# Minibinder mutations against a Rhodospirillales membrane protein

The target is a membrane protein from Rhodospirillales, possibly a single domain of it.

Target sequence: MQWTWDDTKDRRNRAKHGLPLSMGEVGLNDPLAISVPDPHPDGDRWISICAVGGRTVVVVHTWPDDGDREEAVGRIISVRPATSHERKRYEDGG

Starting binder: QKKKRKSYRQYLLAQLRKLQRRMEKFAEANPEARPAYKAVLSKFKSSDDDEALEELARMLRRMIQAARRGKGPDSLEKFYRWLRRRQ

Backbone model:
Amino acid sequence: MQWTWDDTKDRRNRAKHGLPLSMGEVGLNDPLAISVPDPHPDGDRWISICAVGGRTVVVVHTWPDDGDREEAVGRIISVRPATSHERKRYEDGG
Amino acid sequence: QKKKRKSYRQYLLAQLRKLQRRMEKFAEANPEARPAYKAVLSKFKSSDDDEALEELARMLRRMIQAARRGKGPDSLEKFYRWLRRRQ
């Protein structure tokens, strides 16, 4: 699975949350990440609660549709700090 | 959702491999956890639908998070009891 993102969205995310979208790629490699569906009109989106460098973050991202390996590229849409409730859910294992 | 995406299944399997590796290291250092870990793997050994894989990942995450909390044998025993009740 490879991850990509829009540079404009990365700039917006840094301005709004103080975090780069590249942090989401690291978080999505966390084996303890908890992913839940977040249905959206332009395709299935997911919300993943992840740990990155001792912080807990929430990553909104897509999953590519079925197909060849080339379609195994997901898109990172936003990254923000987790709330205390979300961090507790992560620490409990879901 | 009637059908799961191929990329989601591949991601889930990759995460399961990482979870399994972490549990193997923990079980090597803590032999008391080996029976529960093997019981979880055996319960899902023949299952390959996405719901079974998701539940396996949840169980492994809960085992690892309980171990990381460092509560010692009582935390592991509570987890073993919870696991047995799901049988």

All structures and binding outcomes here come from computational predictions, not measurements.

## Binder helices 1 and 3

The first variant is Y11A+R61M+Q65E. Binder Y11 rests on target W63, and R61 lies against target L32, I34 and G93, hydrogen bonding to the G93 backbone. Binder Q65 bonds to the target's Y90 backbone and touches E91 and D92. Carrying these mutations, the design is probably a much weaker binder than the starting sequence, which remains the parent. No reliable complex is predicted. Losing the ring or placing glutamate near acidic residues could each contribute.

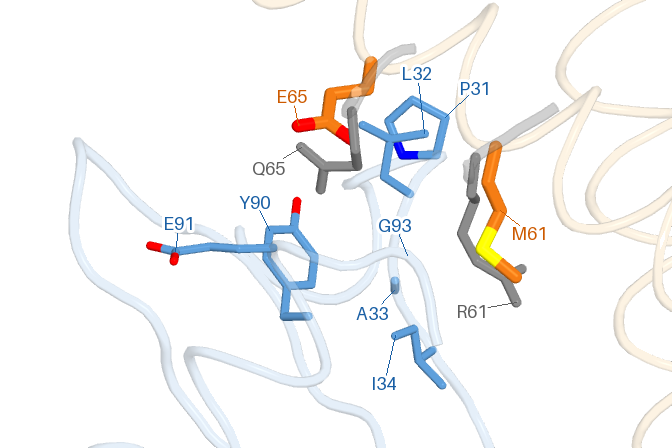
R61M and Q65E near target L32, I34, Y90, E91 and G93, with old side chains gray, new ones orange and target residues blue. Here and below, any dashes link polar atoms that lie close in one sampled model; the discussion ignores those that don't recur across predictions.

R58G removes a helix 3 side chain that only grazes target G93 and G94. The modeled interface is plausibly as stable as before, and the parent is kept. Glycine still brushes G93, while binder R61 loses its packing there. The arginine at 58 appears dispensable.

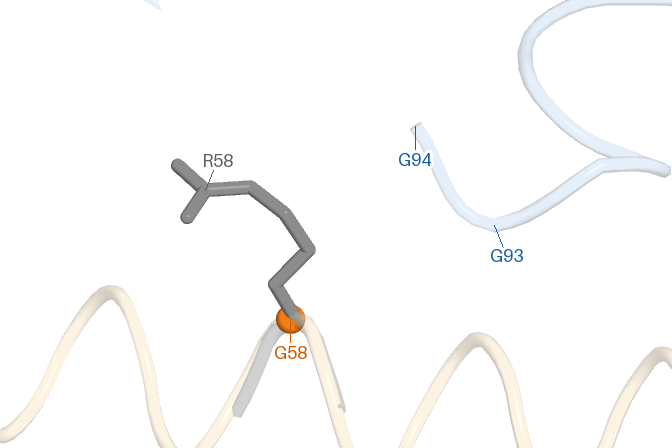
R58G beside target G93 and G94.

L19E+I64V+Q65G alters the binder's contacts with target P31 (from L19), L32 (from I64) and the Y90–D92 stretch (from Q65). With these mutations, the binder is expected to bind far worse, and they are discarded. The model finds no dependable placement. Reduced nonpolar contact and a helix-destabilizing glycine are both possible causes.

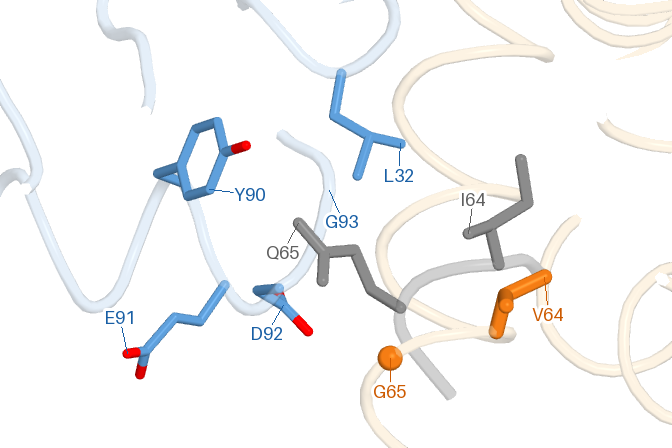
Q65G and I64V laid onto the parent's pose, near target L32 and Y90–G93.

In R5K+R58H+I64Q, the original R5 forms salt bridges with target D44 and D65, R58 skims G93 and G94, and I64 sits against L32. Modeling suggests that the variant greatly loosens binding, so the parent stands. Its pose is uncertain. Lysine preserves the charge at 5, whereas glutamine puts a polar group against the target's leucine, making I64Q a plausible but unproven culprit.

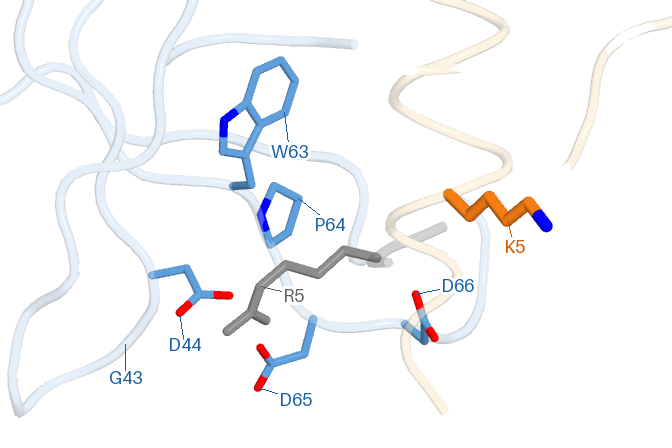
R5K laid onto the parent's pose, near target D44 and W63–D66.

## Helix 4 and the region around target P31

E77P replaces a helix 4 residue that has no persistent target contact. Carrying E77P, the design is probably a stronger binder, and it becomes the parent sequence. The proline is also away from the target, although binder R5 gains contact with target D66. The contacts do not explain the gain well, and an indirect effect on the fold is possible.

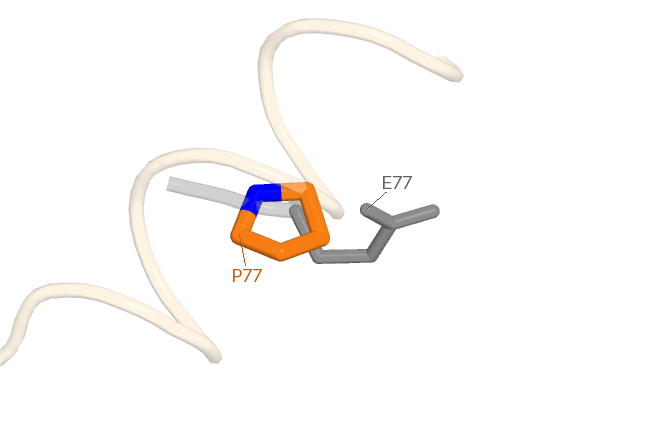
E77P, with no target residue close enough to be drawn.

Q15H+L19D+R58Y changes binder Q15, which hydrogen bonds to the target's D30 backbone, L19, which lies on P31, and R58, at the fringe of G93 and G94. The predicted interface is plausibly much less stable, and the variant is dropped. No convincing pose emerges. As with L19E, an acid may suit the nonpolar P31 poorly, but neither mutation is tested alone.

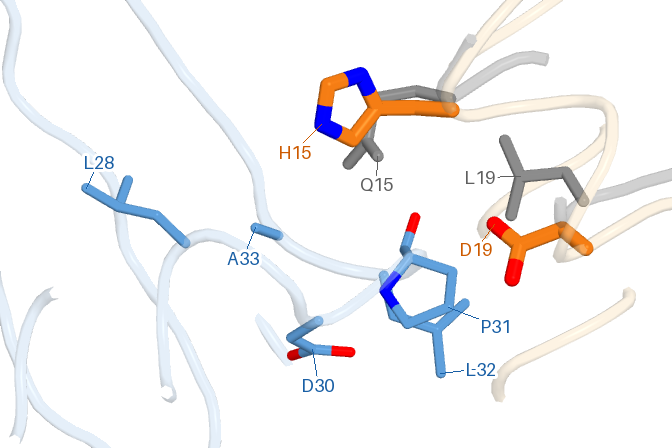
Q15H and L19D laid onto the parent's pose, near target L28 and D30–A33.

A57F enlarges a helix 3 residue that makes no lasting contact with the target. If it is made, the binder is predicted to bind far worse, so alanine stays. The complex can no longer be modeled with confidence. The ring may crowd either the binder's own helices or nearby target P31 and A33.

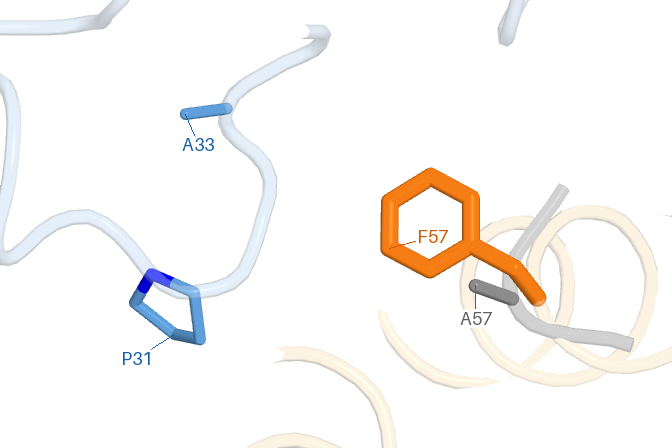
A57F near target P31 and A33.

## Binder Y11 and the contacts near the target's C-terminus

Y11V replaces the tyrosine that now touches target M1 and W63. The modeled complex suggests that it loosens binding sharply, and tyrosine is retained. Valine reaches W46 and W63, but the binder shifts. Binder R17 gains a salt bridge to target D68, while R5 and K6 lose their hold on D66. A small branched side chain probably cannot replace a broad ring against tryptophan.

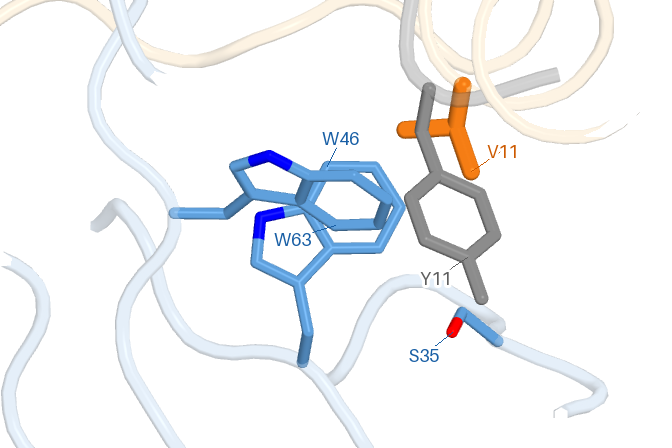
Y11V near target S35, W46 and W63, with the parent laid onto the new pose.

R62K changes a binder arginine that lies on target G93 and bonds to the G94 backbone. Carrying it, the design probably binds no differently, and the parent is unchanged. Lysine keeps those interactions and adds a salt bridge and a hydrogen bond to D92. Either long, positive side chain seems to suit this acidic end of the target.

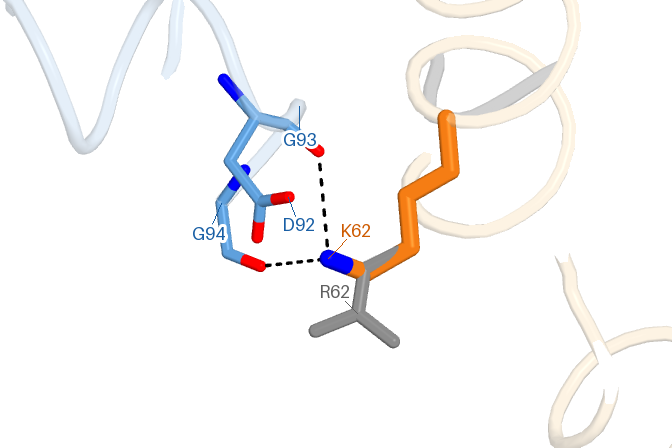
R62K beside target D92, G93 and G94.

Y11D+R61K+Q65A revisits the binder's contacts with target M1 and W63 (Y11), L32, I34 and G93 (R61), and Y90 and E91 (Q65). The predicted interface is plausibly far less stable, and the variant is set aside. It yields no trustworthy pose. Given Y11V, losing the ring may be enough, so the other two mutations cannot be judged.

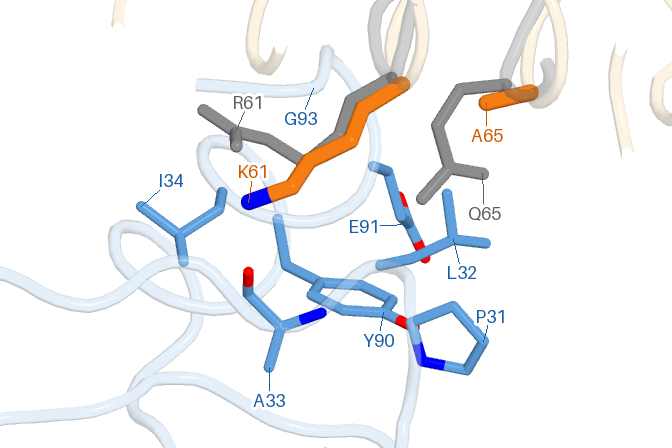
R61K and Q65A laid onto the parent's pose, near target L32, I34, Y90, E91 and G93.

K6R+S7L+Q65R alters binder K6 and S7, whose backbones bond to target D66, and Q65, which bonds to Y90. S7 also bonds to the P64 backbone. With these mutations, the binder is expected to bind much worse, and the parent stays. R65 preserves the Y90 bond, but in a shifted pose R6 only brushes D65 and L7 only brushes W46. Lost hydrogen bonds to the target's loop may be responsible, though no mutation is isolated.

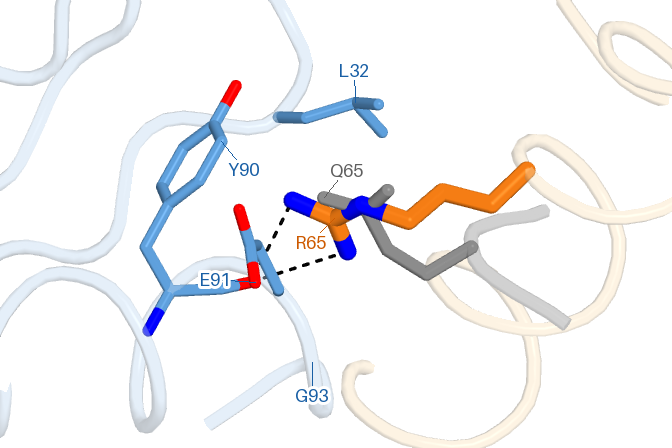
Q65R near target L32, Y90, E91 and G93.

R68F replaces a helix 3 arginine in light contact with target L32. The modeled complex suggests looser binding, so arginine remains. The ring finds no stable partner, and binder R5 loses contact with target W63 and D66. Removing a positive charge may matter against this acidic surface, but the local contacts explain little.

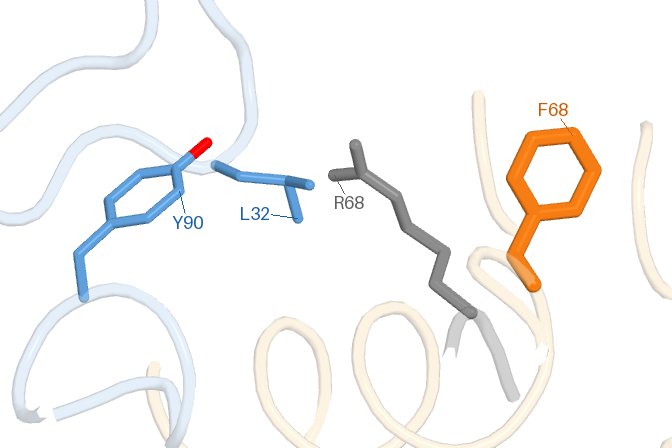
R68F near target L32 and Y90.

## The target's acidic loops and terminal glycines

S7K+S42E+W82M combines a change at binder S7, bonded to target P64 and D66, with changes in helices 2 and 4 at residues lacking regular target contact. Carrying them, the design is probably a stronger binder, and it becomes the parent. The pose shifts, and K7 forms a salt bridge with target D65 and bonds to the W63 backbone. Binder Y11 gains a hydrogen bond to S35, while R5 and K6 let go of D66. Charge pairing is a plausible reason, but E42 and M82, still off the interface, may contribute indirectly.

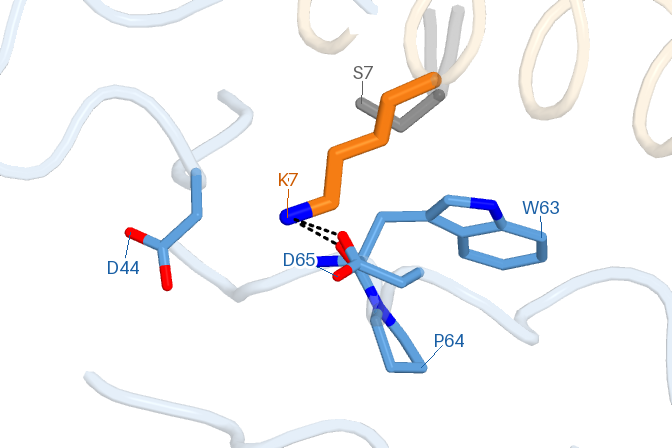
S7K near target D44 and W63–D65, with the parent laid onto the new pose.

K7R+Y8K+L19V changes that lysine, along with Y8, which rests on target P37 and W46, and L19, now only grazing P31 and L32. The predicted interface is plausibly more stable, and all three mutations are carried forward. R7 forms salt bridges with both D44 and D65 and lies along W63 and P64. K8 keeps the W46 contact, and V19 remains marginal. Arginine's broad charged group may span the acidic loops better than lysine's, although the gain belongs to the combination.

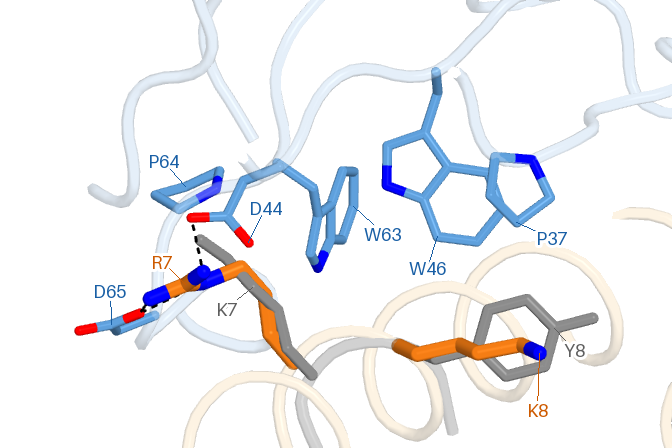
K7R and Y8K near target P37, D44, W46 and W63–D65.

R62L removes the binder arginine that touches target G93 and bonds to G94. If it is made, the binder is predicted to bind worse, and the mutation is not kept. Leucine makes only glancing contact with D92 and G93, and binder R58 loses contact with G94. Since lysine is tolerated, the position appears to need a positive, hydrogen-bonding tip.

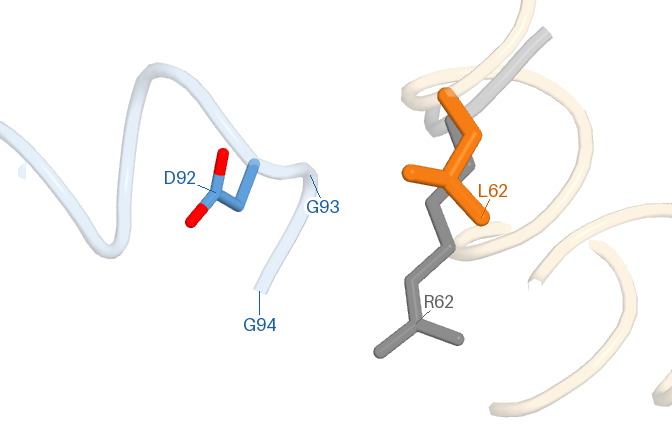
R62L beside target D92, G93 and G94.

Q10S shortens a helix 1 residue that loosely skirts the target's W63–D68 loop. The modeled complex suggests tighter binding, and the variant becomes the parent. S10 hydrogen bonds to W63, while binder R7 trades its D44 salt bridge for bonds to the D42 and G43 backbone. A short hydroxyl side chain may fit here better than flexible glutamine.

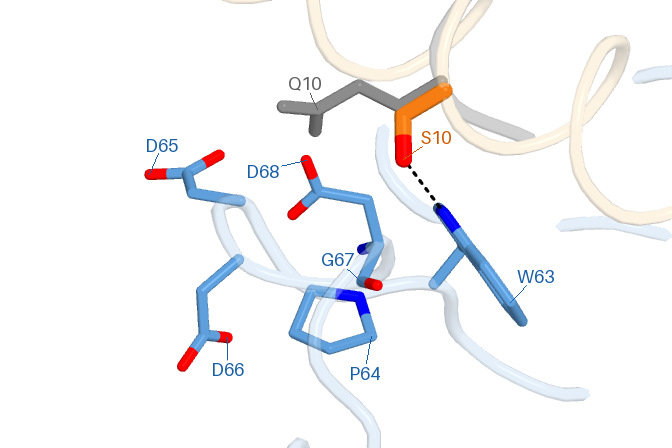
Q10S beside the target loop from W63 to D68.

K4I replaces a binder lysine at the edge of target P41, D42 and G43. Carrying it, the design probably binds no differently, and the parent is retained. Isoleucine only grazes G43, which suggests that this position contributes little.

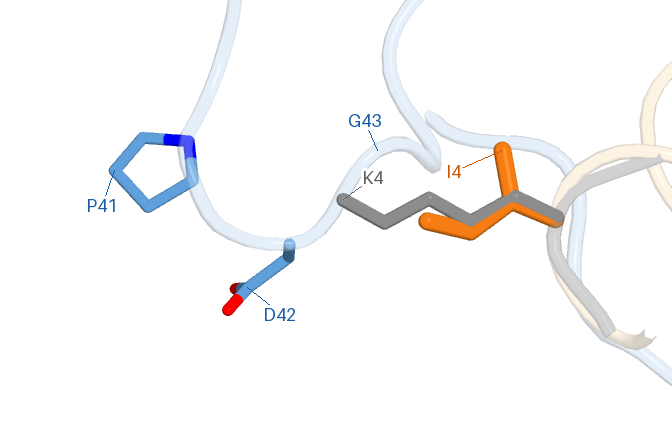
K4I near target P41, D42 and G43.

## The resulting complex

The best design is the Q10S variant, which carries S7R+Y8K+Q10S+L19V+S42E+E77P+W82M relative to the start. It is predicted to bind far better than the starting binder, and its interface is modeled with confidence.

Final binder: QKKKRKRKRSYLLAQLRKVQRRMEKFAEANPEARPAYKAVLEKFKSSDDDEALEELARMLRRMIQAARRGKGPDSLPKFYRMLRRRQ

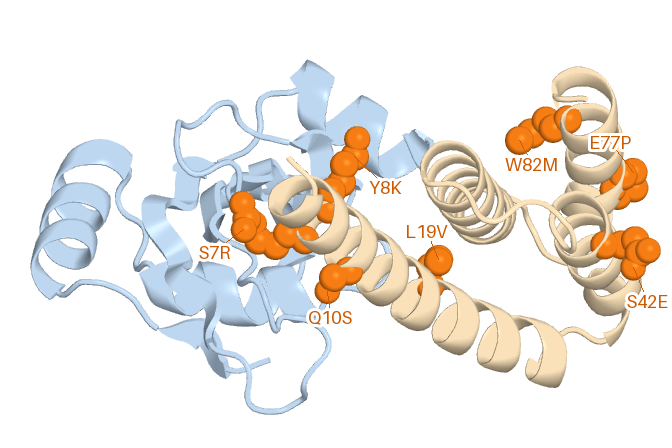
The whole final complex, with the target pale blue, the binder pale orange and side chains that differ from the start as orange spheres.

## What the predictions favor

On binder helix 1, the predictions favor tyrosine at 11, where the ring meets target W46, H61 and W63 and the residue hydrogen bonds to S35 and S48. They also favor serine at 10 against W63. Positive residues suit the acidic loops, with R7 lying between target D44 and D65 and K3 pairing with D65, although position 7 is never changed alone.

On helix 3, the predictions favor arginine or lysine at 62 for the target's C-terminal backbone, and arginine over phenylalanine at 68. Binder R61 and I64 cover target L32, while Q65 and R69 bond to the Y90 and E91 backbone. Retaining these four is prudent, but none is tested individually. Positions 4 and 58 tolerate isoleucine and glycine respectively, and proline is favored at 77, away from the interface.

The clearest things to avoid are shrinking Y11, placing a bulky ring at 57, and swapping the arginine at 62 or 68 for a nonpolar residue. Acids at 19 and replacements of I64 or Q65 are also suspect, though they appear only in combinations predicted to bind much worse.